# Fitting a minibinder to a helical face of a DUF5082 protein

A site that mixes oily and charged side chains poses a chemical problem: a binder has to cover the nonpolar surface without stranding polar groups away from water. The target here, a DUF5082 domain-containing protein from Lactococcus, offered such a site, with aromatic and aliphatic residues set among glutamines, glutamates and an arginine.

Target sequence, possibly one domain of the protein: MQRDRSADQRLELNRLISYKENQLDEFSQEKKNIQRQIEAYQNQMNHLFREEEETYYQAEQGGQKLGWSAETFREVRREIQNVSERQLGQLEQDYRNESNRIQEEIEMTHQERNQLPWD

Starting minibinder, 72 residues: SKSSDPREIVKMILEILRYIEELKGSGMSEEEKKSKVAEKFHSLKRKLKNPNFFTEEELEELLEFLISFVDA

In silico complex, binder last:
């Protein structure tokens, strides 16, 4: 039985395409998981700083001067939120860049397969 | 991978803010206070128990932000 060499090459390219499509799906899921982690961390930070702000406010009502203000807590929370927003932006950019690279590889693999001779 | 516990970062930030207030009564120059704050921050950073959700670059940015309170 004679093997069709173009048939073997087409099969290998189809396997490569499937592999790269799985990588793209896995990358998309990882991006979503990391995004959820960033958002959860930001929410936890906001909660913890709000609790500290309340403790500071109650100490001030009792006549203690702690040396920092409620505005200090809000400035720190804003900076943490700014860091988180930059993390989300960088994640989106990294995902877009890598997704585009993988999609380009898939397209090139399709083109290589489509150029194979038929016998 | 595991994210770090945000309580460790909150504790670090609060310790730095408290330390800045202590230094304001010290008579040191602003440059000396900022150097002391940076030293304290890096000491606390090395003691973090879990992988930190902040990168090294982000922690340095946080330090620069906290140092701004030295002359506030």
């Amino acid at each position: 039985m004679q093997r069709d060499r173009s048939a073997d090459q087409r099969l290998e390219l189809n396997r490569l395409i499937s592999y790269k499509e799985n990588q793209l799906d896995e990358f998309s899921q990882e991006k979503k998981n990391i995004q959820r982690q960033i958002e959860a961390y930001q929410n936890q930070m906001n909660h913890l700083f709000r609790e500290e702000e309340e403790t500071y406010y109650q100490a001030e009502q009792g006549g203690q001067k702690l040396g920092w203000s409620a505005e200090t807590f809000r400035e720190v929370r804003r900076e943490i939120q700014n860091v988180s927003e930059r993390q989300l932006g960088q994640l989106e950019q990294d995902y877009r860049n890598e997704s585009n690279r993988i999609q380009e590889e898939i397209e090139m693999t399709h083109q290589e397969r489509n150029q194979l001779p038929w016998d | 991978s595991k994210s770090s516990d945000p309580r460790e970062i909150v504790k670090m930030i609060l310790e730095i803010l408290r330390y800045i207030e202590e230094l304001k009564g010290s008579g040191m120059s602003e440059e000396e206070k900022k150097s002391k704050v940076a030293e304290k921050f890096h000491s606390l950073k090395r003691k973090l128990k879990n992988p930190n959700f902040f990168t090294e670059e982000e922690l340095e940015e946080l330090l620069e932000f906290l140092i701004s309170f030295v002359d506030a």

All structures and outcomes were computed, and none was confirmed by experiment. Each variant was made from the best design so far, called the current lead, and compared with it. Changes were always in the binder.

## 1. Pro6Phe, Leu14Asn, Phe65Tyr

Applied to the starting binder, Pro6Phe, Leu14Asn and Phe65Tyr yielded a far looser predicted complex. Pro6 had rested against target Tyr41, Gln44 and Met45, Leu14 against target Glu52 and Phe73, and Phe65 against target Glu75, Val76 and Glu79. The variant could not be placed reliably, so crowding at position 6 and added polarity elsewhere were only possible causes. The changes were dropped.

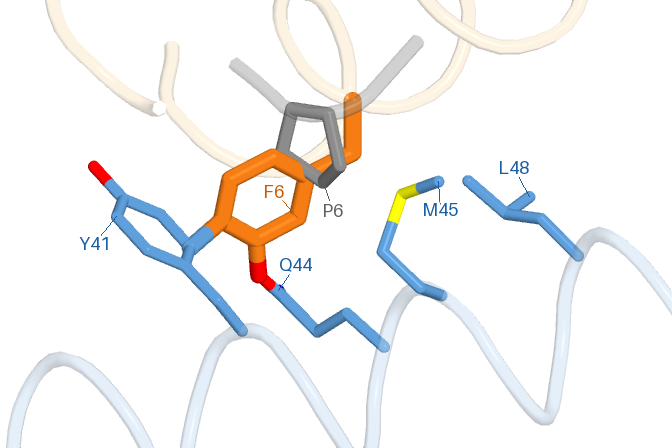
Pro6Phe, with the old side chain gray, the new one orange, and target Tyr41, Gln44, Met45 and Leu48 blue. Throughout, dashed lines are the polar contacts of just the one model drawn; the discussion ignores those that don't recur across predictions.

## 2. Ser1Tyr, Ser4Ile, Phe65Asn

The set Ser1Tyr, Ser4Ile and Phe65Asn fell far below the current lead in the prediction and was discarded. Ser1 and Ser4 had merely grazed target Gln37 and Tyr41, respectively. No dependable arrangement emerged, but a small amide was plausibly a poor substitute for the ring covering target Val76.

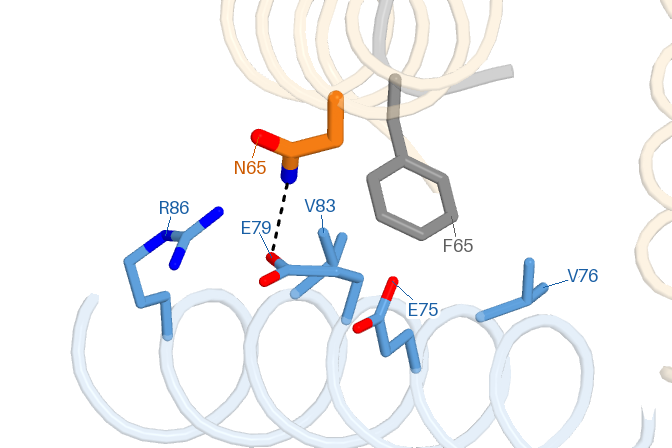
Phe65Asn beside target Glu75, Val76 and Glu79.

## 3. Pro6Gln, Glu58Leu, Phe69Tyr

Had Pro6Gln, Glu58Leu and Phe69Tyr been adopted, the predicted hold on the target would have been about equally tight. Gln6 kept proline's partners. Leu58 gave up a hydrogen bond to target Gln87 and lay against target Tyr41, Ile80 and Val83, while Tyr69 hydrogen-bonded to target Glu75. Binder Phe54 gained contacts as its neighbor Phe53 lost them, so the effects may have cancelled. The starting design remained the lead.

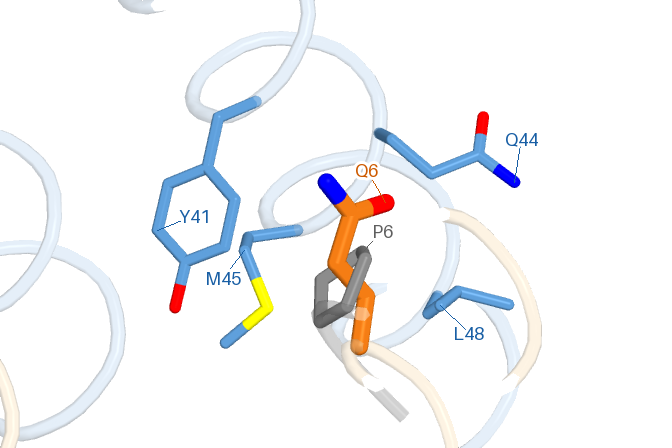
Pro6Gln beside target Tyr41, Gln44 and Met45.

## 4. Leu17Ile, Glu21Val, Phe65Tyr

Leu17Ile, Glu21Val and Phe65Tyr seemed to diminish computed affinity sharply and were not kept. Leu17 had touched target Thr72, and Glu21 the target loop at Gly67 and Trp68. The new contacts were uncertain. Isoleucine and valine branch close to the backbone, which may have disturbed the helix, though Phe65Tyr was again a suspect.

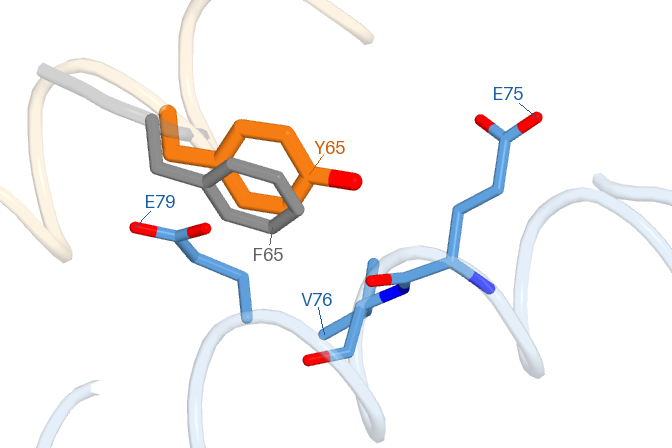
Phe65Tyr with target Glu75, Val76 and Glu79.

## 5. Arg7Trp, Ile9Leu, Phe53Trp

Incorporating Arg7Trp, Ile9Leu and Phe53Trp greatly reduced predicted affinity, so the lead stood. Arg7 had met target Leu48, Ile9 target Met45, and Phe53 target Gln37, Ile38 and Tyr41. The tryptophans may have been too bulky, but there was no trustworthy structure to check.

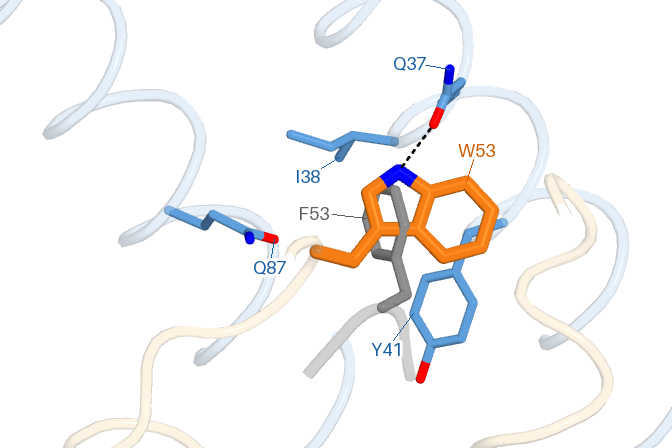
Phe53Trp near target Gln37, Ile38 and Tyr41.

## 6. Val10Ser, Ile13Ala, Leu14Pro

According to the prediction, the variant with Val10Ser, Ile13Ala and Leu14Pro bound far worse than the current lead, and it was set aside. The original residues had together covered target Met45, Leu48, Phe49, Phe73 and Ile80. Its placement was unresolved, but serine and alanine offered less nonpolar surface, and a mid-helix proline probably disrupted backbone hydrogen bonding.

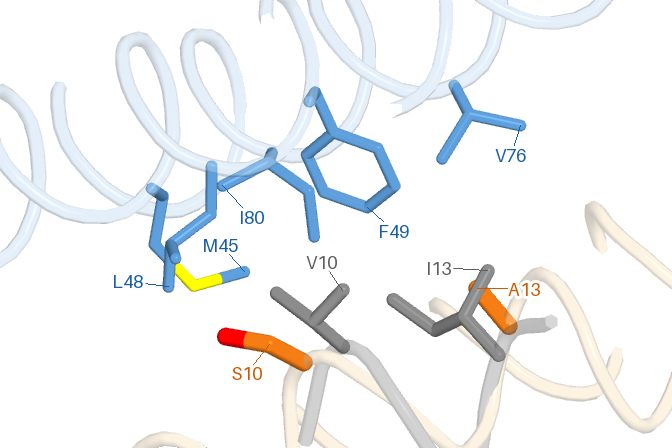
Val10Ser and Ile13Ala, laid onto the earlier design's pose, with target Met45, Phe49 and Ile80.

## 7. Ser4Tyr, Ile9Arg, Glu21Val

Ser4Tyr, Ile9Arg and Glu21Val yielded a binder expected to be much looser, and none was retained. Arginine brought a charge where Ile9 had touched nonpolar target Met45, while valine again replaced the glutamate beside target Trp68. Either could have hurt, as could the larger residue near target Tyr41, and no credible complex distinguished them.

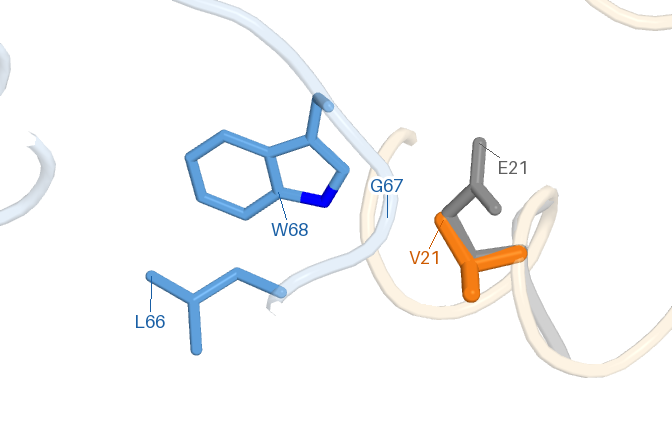
Glu21Val, laid onto the earlier design's pose, near target Leu66, Gly67 and Trp68.

## 8. Ser1Thr, Pro6Trp, Phe54Tyr

In computed standing, Ser1Thr, Pro6Trp and Phe54Tyr badly underperformed the current lead, which stayed. Ser1 had been peripheral, whereas Phe54 had nestled against target Tyr41, Ile80 and Val83. A hydroxyl there, or another large ring at position 6, may have fitted poorly, although the new geometry was too uncertain to tell.

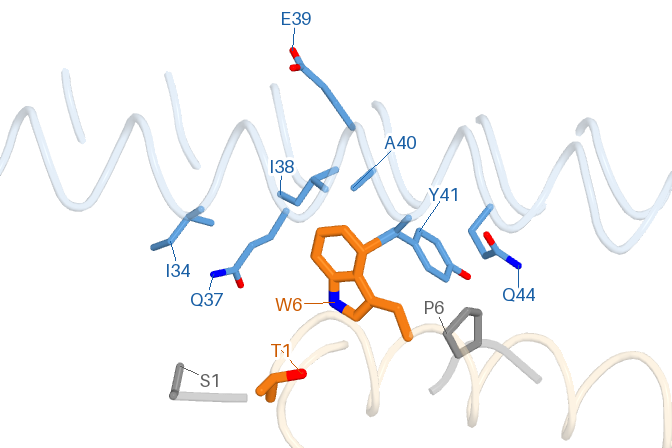
Pro6Trp and Ser1Thr with target Gln37, Tyr41 and Gln44.

## 9. Pro6Ala, Glu21Arg, Phe53Lys

With Pro6Ala, Glu21Arg and Phe53Lys in place, the target was predicted to be held far more weakly. No convincing binding mode was found. Lysine replaced a ring that had covered target Ile38 and Tyr41, a plausible cost, though inseparable here from the other changes. The starting design still led.

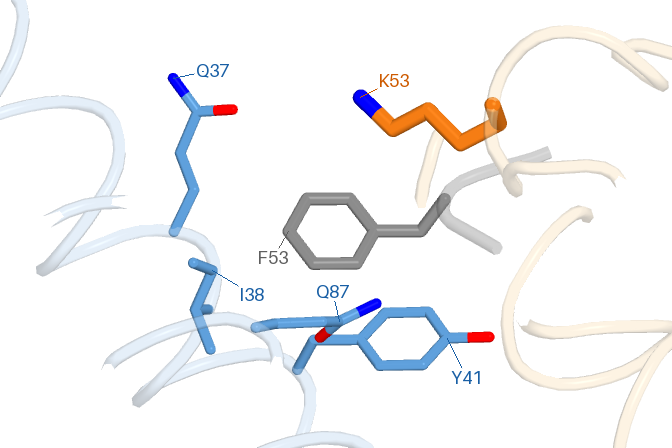
Phe53Lys, laid onto the earlier design's pose, beside target Gln37, Ile38 and Tyr41.

## 10. Pro6Ala, Ile9Ser, Val10Lys

Pro6Ala, Ile9Ser and Val10Lys appeared to enhance modelled affinity greatly, and this variant became the current lead. Ala6 kept proline's partners. Ser9 still touched target Met45 and added a hydrogen bond to target Tyr41. Lys10 gave up valine's contact with Met45, but lay along target Leu48 and Phe49 and formed a salt bridge with target Glu52.

Lysine probably suited this spot because its hydrocarbon stem could cover oily residues while its charged tip reached an acid. Elsewhere, binder Lys2 and Asp5 gained contacts, and binder Leu17 left target Thr72. No single change could be given the credit.

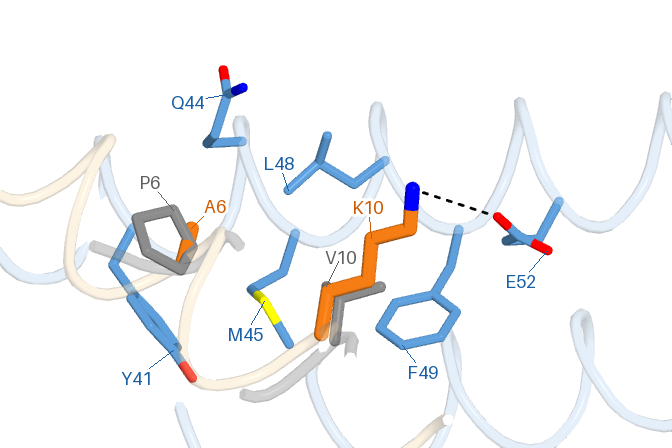
Pro6Ala and Val10Lys with target Tyr41, Met45, Leu48, Phe49 and Glu52.

## 11. Lys2Ile, Thr55Ile, Glu58Leu

Incorporating Lys2Ile, Thr55Ile and Glu58Leu boosted predicted affinity, and all three entered the current lead. Ile2 kept lysine's contacts with target Gln37, Ala40 and Tyr41. Ile55 reached Tyr41, whereas threonine had lacked a steady partner. Leu58 traded the hydrogen bond to target Gln87 for contact with that same tyrosine, while staying on target Val83. Binder Asn52 also gained a hydrogen bond to target Gln37.

A more hydrophobic enclosure of the tyrosine was a likely explanation. Glu58Leu had also appeared in variant 3 without net benefit, so its own share was unclear.

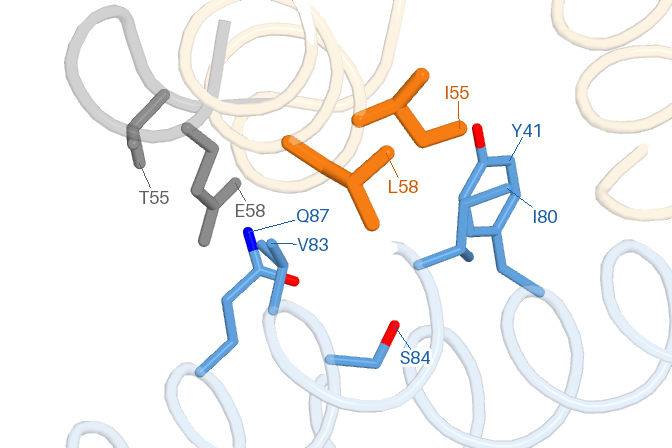
Glu58Leu and Thr55Ile, with the old binder laid onto the new pose, near target Tyr41, Val83 and Gln87.

## 12. Ser3Glu, Gly27Asp, Asn50Gly

The variant with Ser3Glu, Gly27Asp and Asn50Gly was predicted to bind much like the current lead and was not adopted. Glu3 settled against target Gln44, which serine had only brushed. Binder loop positions 27 and 50 had no lasting target contact before or after, consistent with their mattering little.

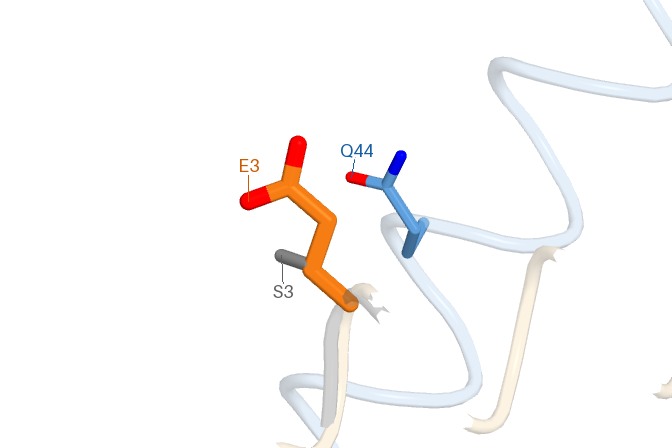
Ser3Glu beside target Gln44.

## 13. Arg18Lys, Ile55Tyr, Phe69Met

Applied to the lead, Arg18Lys, Ile55Tyr and Phe69Met gave looser predicted binding and were dropped. Position 18 still skimmed target Trp68, Tyr55 stayed on target Tyr41, and Met69 on target Trp68 and Thr72. Binder Phe53 lost target Ile34, while binder Arg7 gained target Leu48. Such similar contacts did not readily explain the decline.

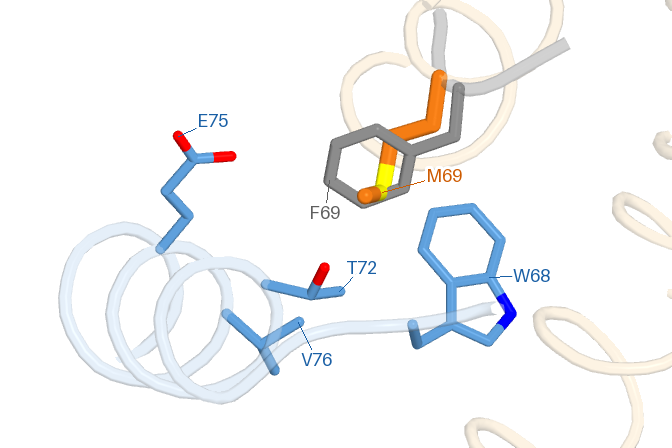
Phe69Met with target Trp68, Thr72, Glu75 and Val76.

## 14. Ser3Glu, Asp5Ala, Glu21Arg

The set Ser3Glu, Asp5Ala and Glu21Arg roughly matched the current lead in the prediction, without replacing it. Positions 3 and 5 remained marginal. Arg21 kept contact with target Gly67 and Trp68 and hydrogen-bonded to the glycine's backbone, suggesting that this loop tolerated a neighbor of either charge.

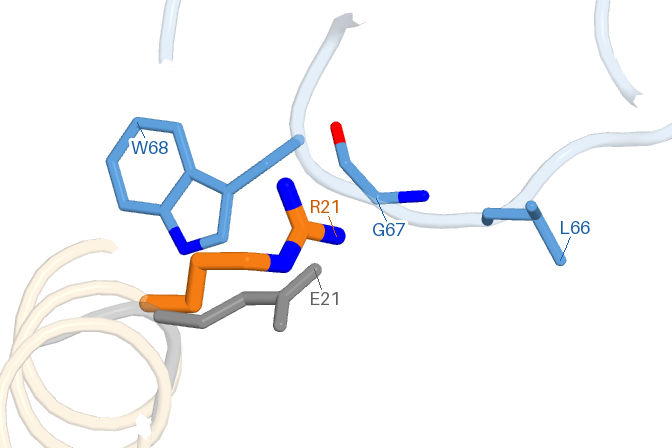
Glu21Arg beside target Leu66, Gly67 and Trp68.

## 15. Lys10Trp, Leu14Arg, Leu62Arg

With Lys10Trp, Leu14Arg and Leu62Arg, the expected hold on the target was far weaker, and the lead was unchanged. Trp10 spread across more of the target, including Phe73, Val76 and Ile80, but lost the salt bridge to target Glu52. Arg14 took over that bridge while leaving target Phe73. Arg62 abandoned target Glu79 and Ile80, and binder Ser9 and Ile13 also lost packing. The tryptophan's wider reach apparently could not offset these losses, and may have caused some.

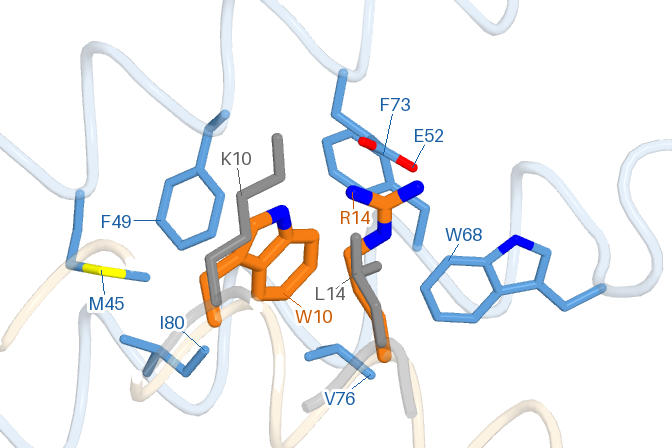
Lys10Trp and Leu14Arg with target Phe49, Glu52, Trp68 and Phe73.

## 16. Leu58Arg, Leu59Phe, Glu61Lys

Leu58Arg, Leu59Phe and Glu61Lys seemed to cut computed affinity severely and were discarded. Arg58 hydrogen-bonded to the backbone of target Arg86 but left target Tyr41, and Phe59 found no steady partner. Glu61 had formed a salt bridge with target Arg86, whereas Lys61 put a like charge beside it. Repulsion and reduced cover of the tyrosine probably contributed, along with contacts lost at target Ile34 and Gln37.

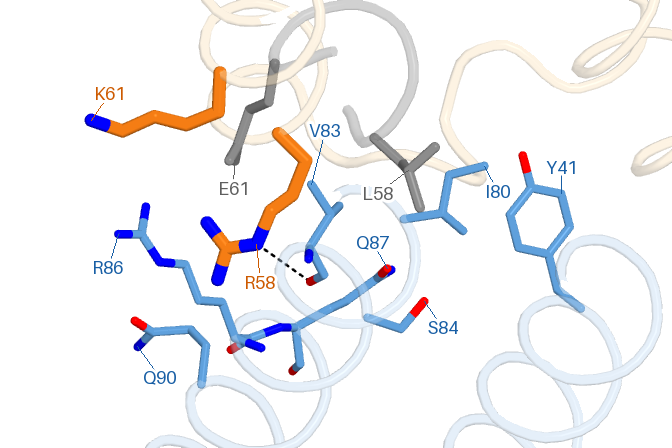
Leu58Arg and Glu61Lys near target Tyr41, Val83 and Arg86.

## 17. Tyr19Glu, Glu21Arg, Leu62Ile

Incorporating Tyr19Glu, Glu21Arg and Leu62Ile left predicted affinity about the same, so the lead stood. Position 19 stayed off the interface. Arg21 remained on the target loop, this time hydrogen-bonding to the backbone of Leu66. Ile62 preserved leucine's contacts with target Glu79 and Ile80, as arginine had not.

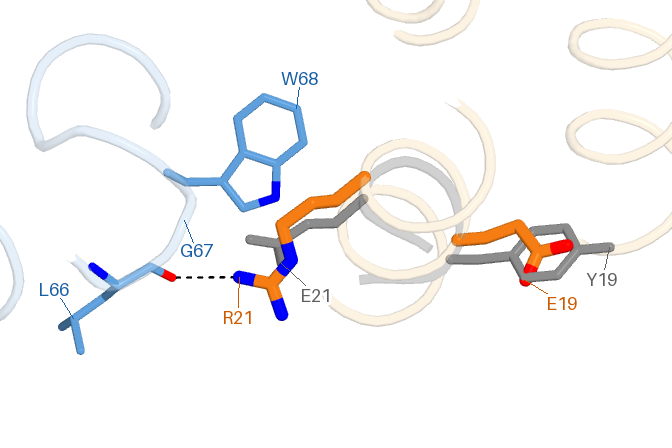
Glu21Arg and Tyr19Glu with target Leu66, Gly67 and Trp68.

## 18. Ala6Ser, Glu21Asp, Glu61Asp

According to the prediction, the variant with Ala6Ser, Glu21Asp and Glu61Asp bound about as well as the current lead, and it was not carried forward. Ser6 stayed on target Tyr41 and Met45. Asp21 kept target Trp68 but lost Gly67, and Asp61 kept target Val83 but lost the bridge to Arg86. That bridge therefore seemed dispensable, at least in this combination.

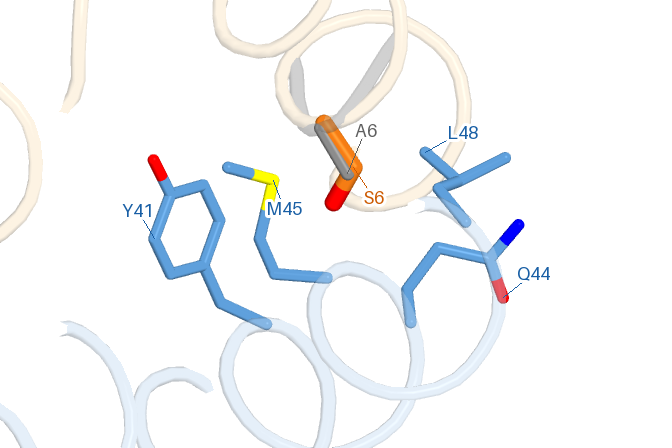
Ala6Ser beside target Tyr41, Gln44 and Met45.

## What this target wants from a binder

The best design was variant 11, predicted to bind far better than the start. It carried Lys2Ile, Pro6Ala, Ile9Ser, Val10Lys, Thr55Ile and Glu58Leu.

Final sequence: SISSDARESKKMILEILRYIEELKGSGMSEEEKKSKVAEKFHSLKRKLKNPNFFIEELLEELLEFLISFVDA

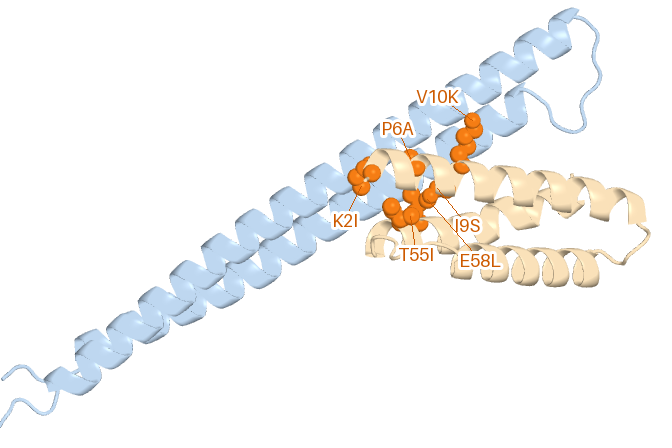
The final complex, with the target pale blue, the binder pale orange, and side chains that differ from the start as orange spheres.

Because changes always came in groups, preferences at single positions were inferences. The predictions favored surrounding target Tyr41 with aliphatic side chains at binder positions 2, 55 and 58, a small residue at 6 and a hydrogen-bonding serine at 9. At position 10 they favored lysine, spanning target Leu48 and Phe49 to reach Glu52.

Hydrophobic binder residues carried much of the remaining interface: Ile13, Leu14, Leu17 and Ile20 on the first helix, and Phe53, Phe54, Leu62, Phe65 and Phe69 on the third. Position 21 accepted glutamate, aspartate or arginine, position 61 either acid, and position 62 isoleucine.

The predictions disfavored variants with large rings at binder position 6 or 10, valine at 21, positive charges at 58, 61 or 62, or the replacements tried for Leu14, Phe53, Phe54 and Phe65. Overall, they favored adding polar partnerships while keeping the target's nonpolar surface covered.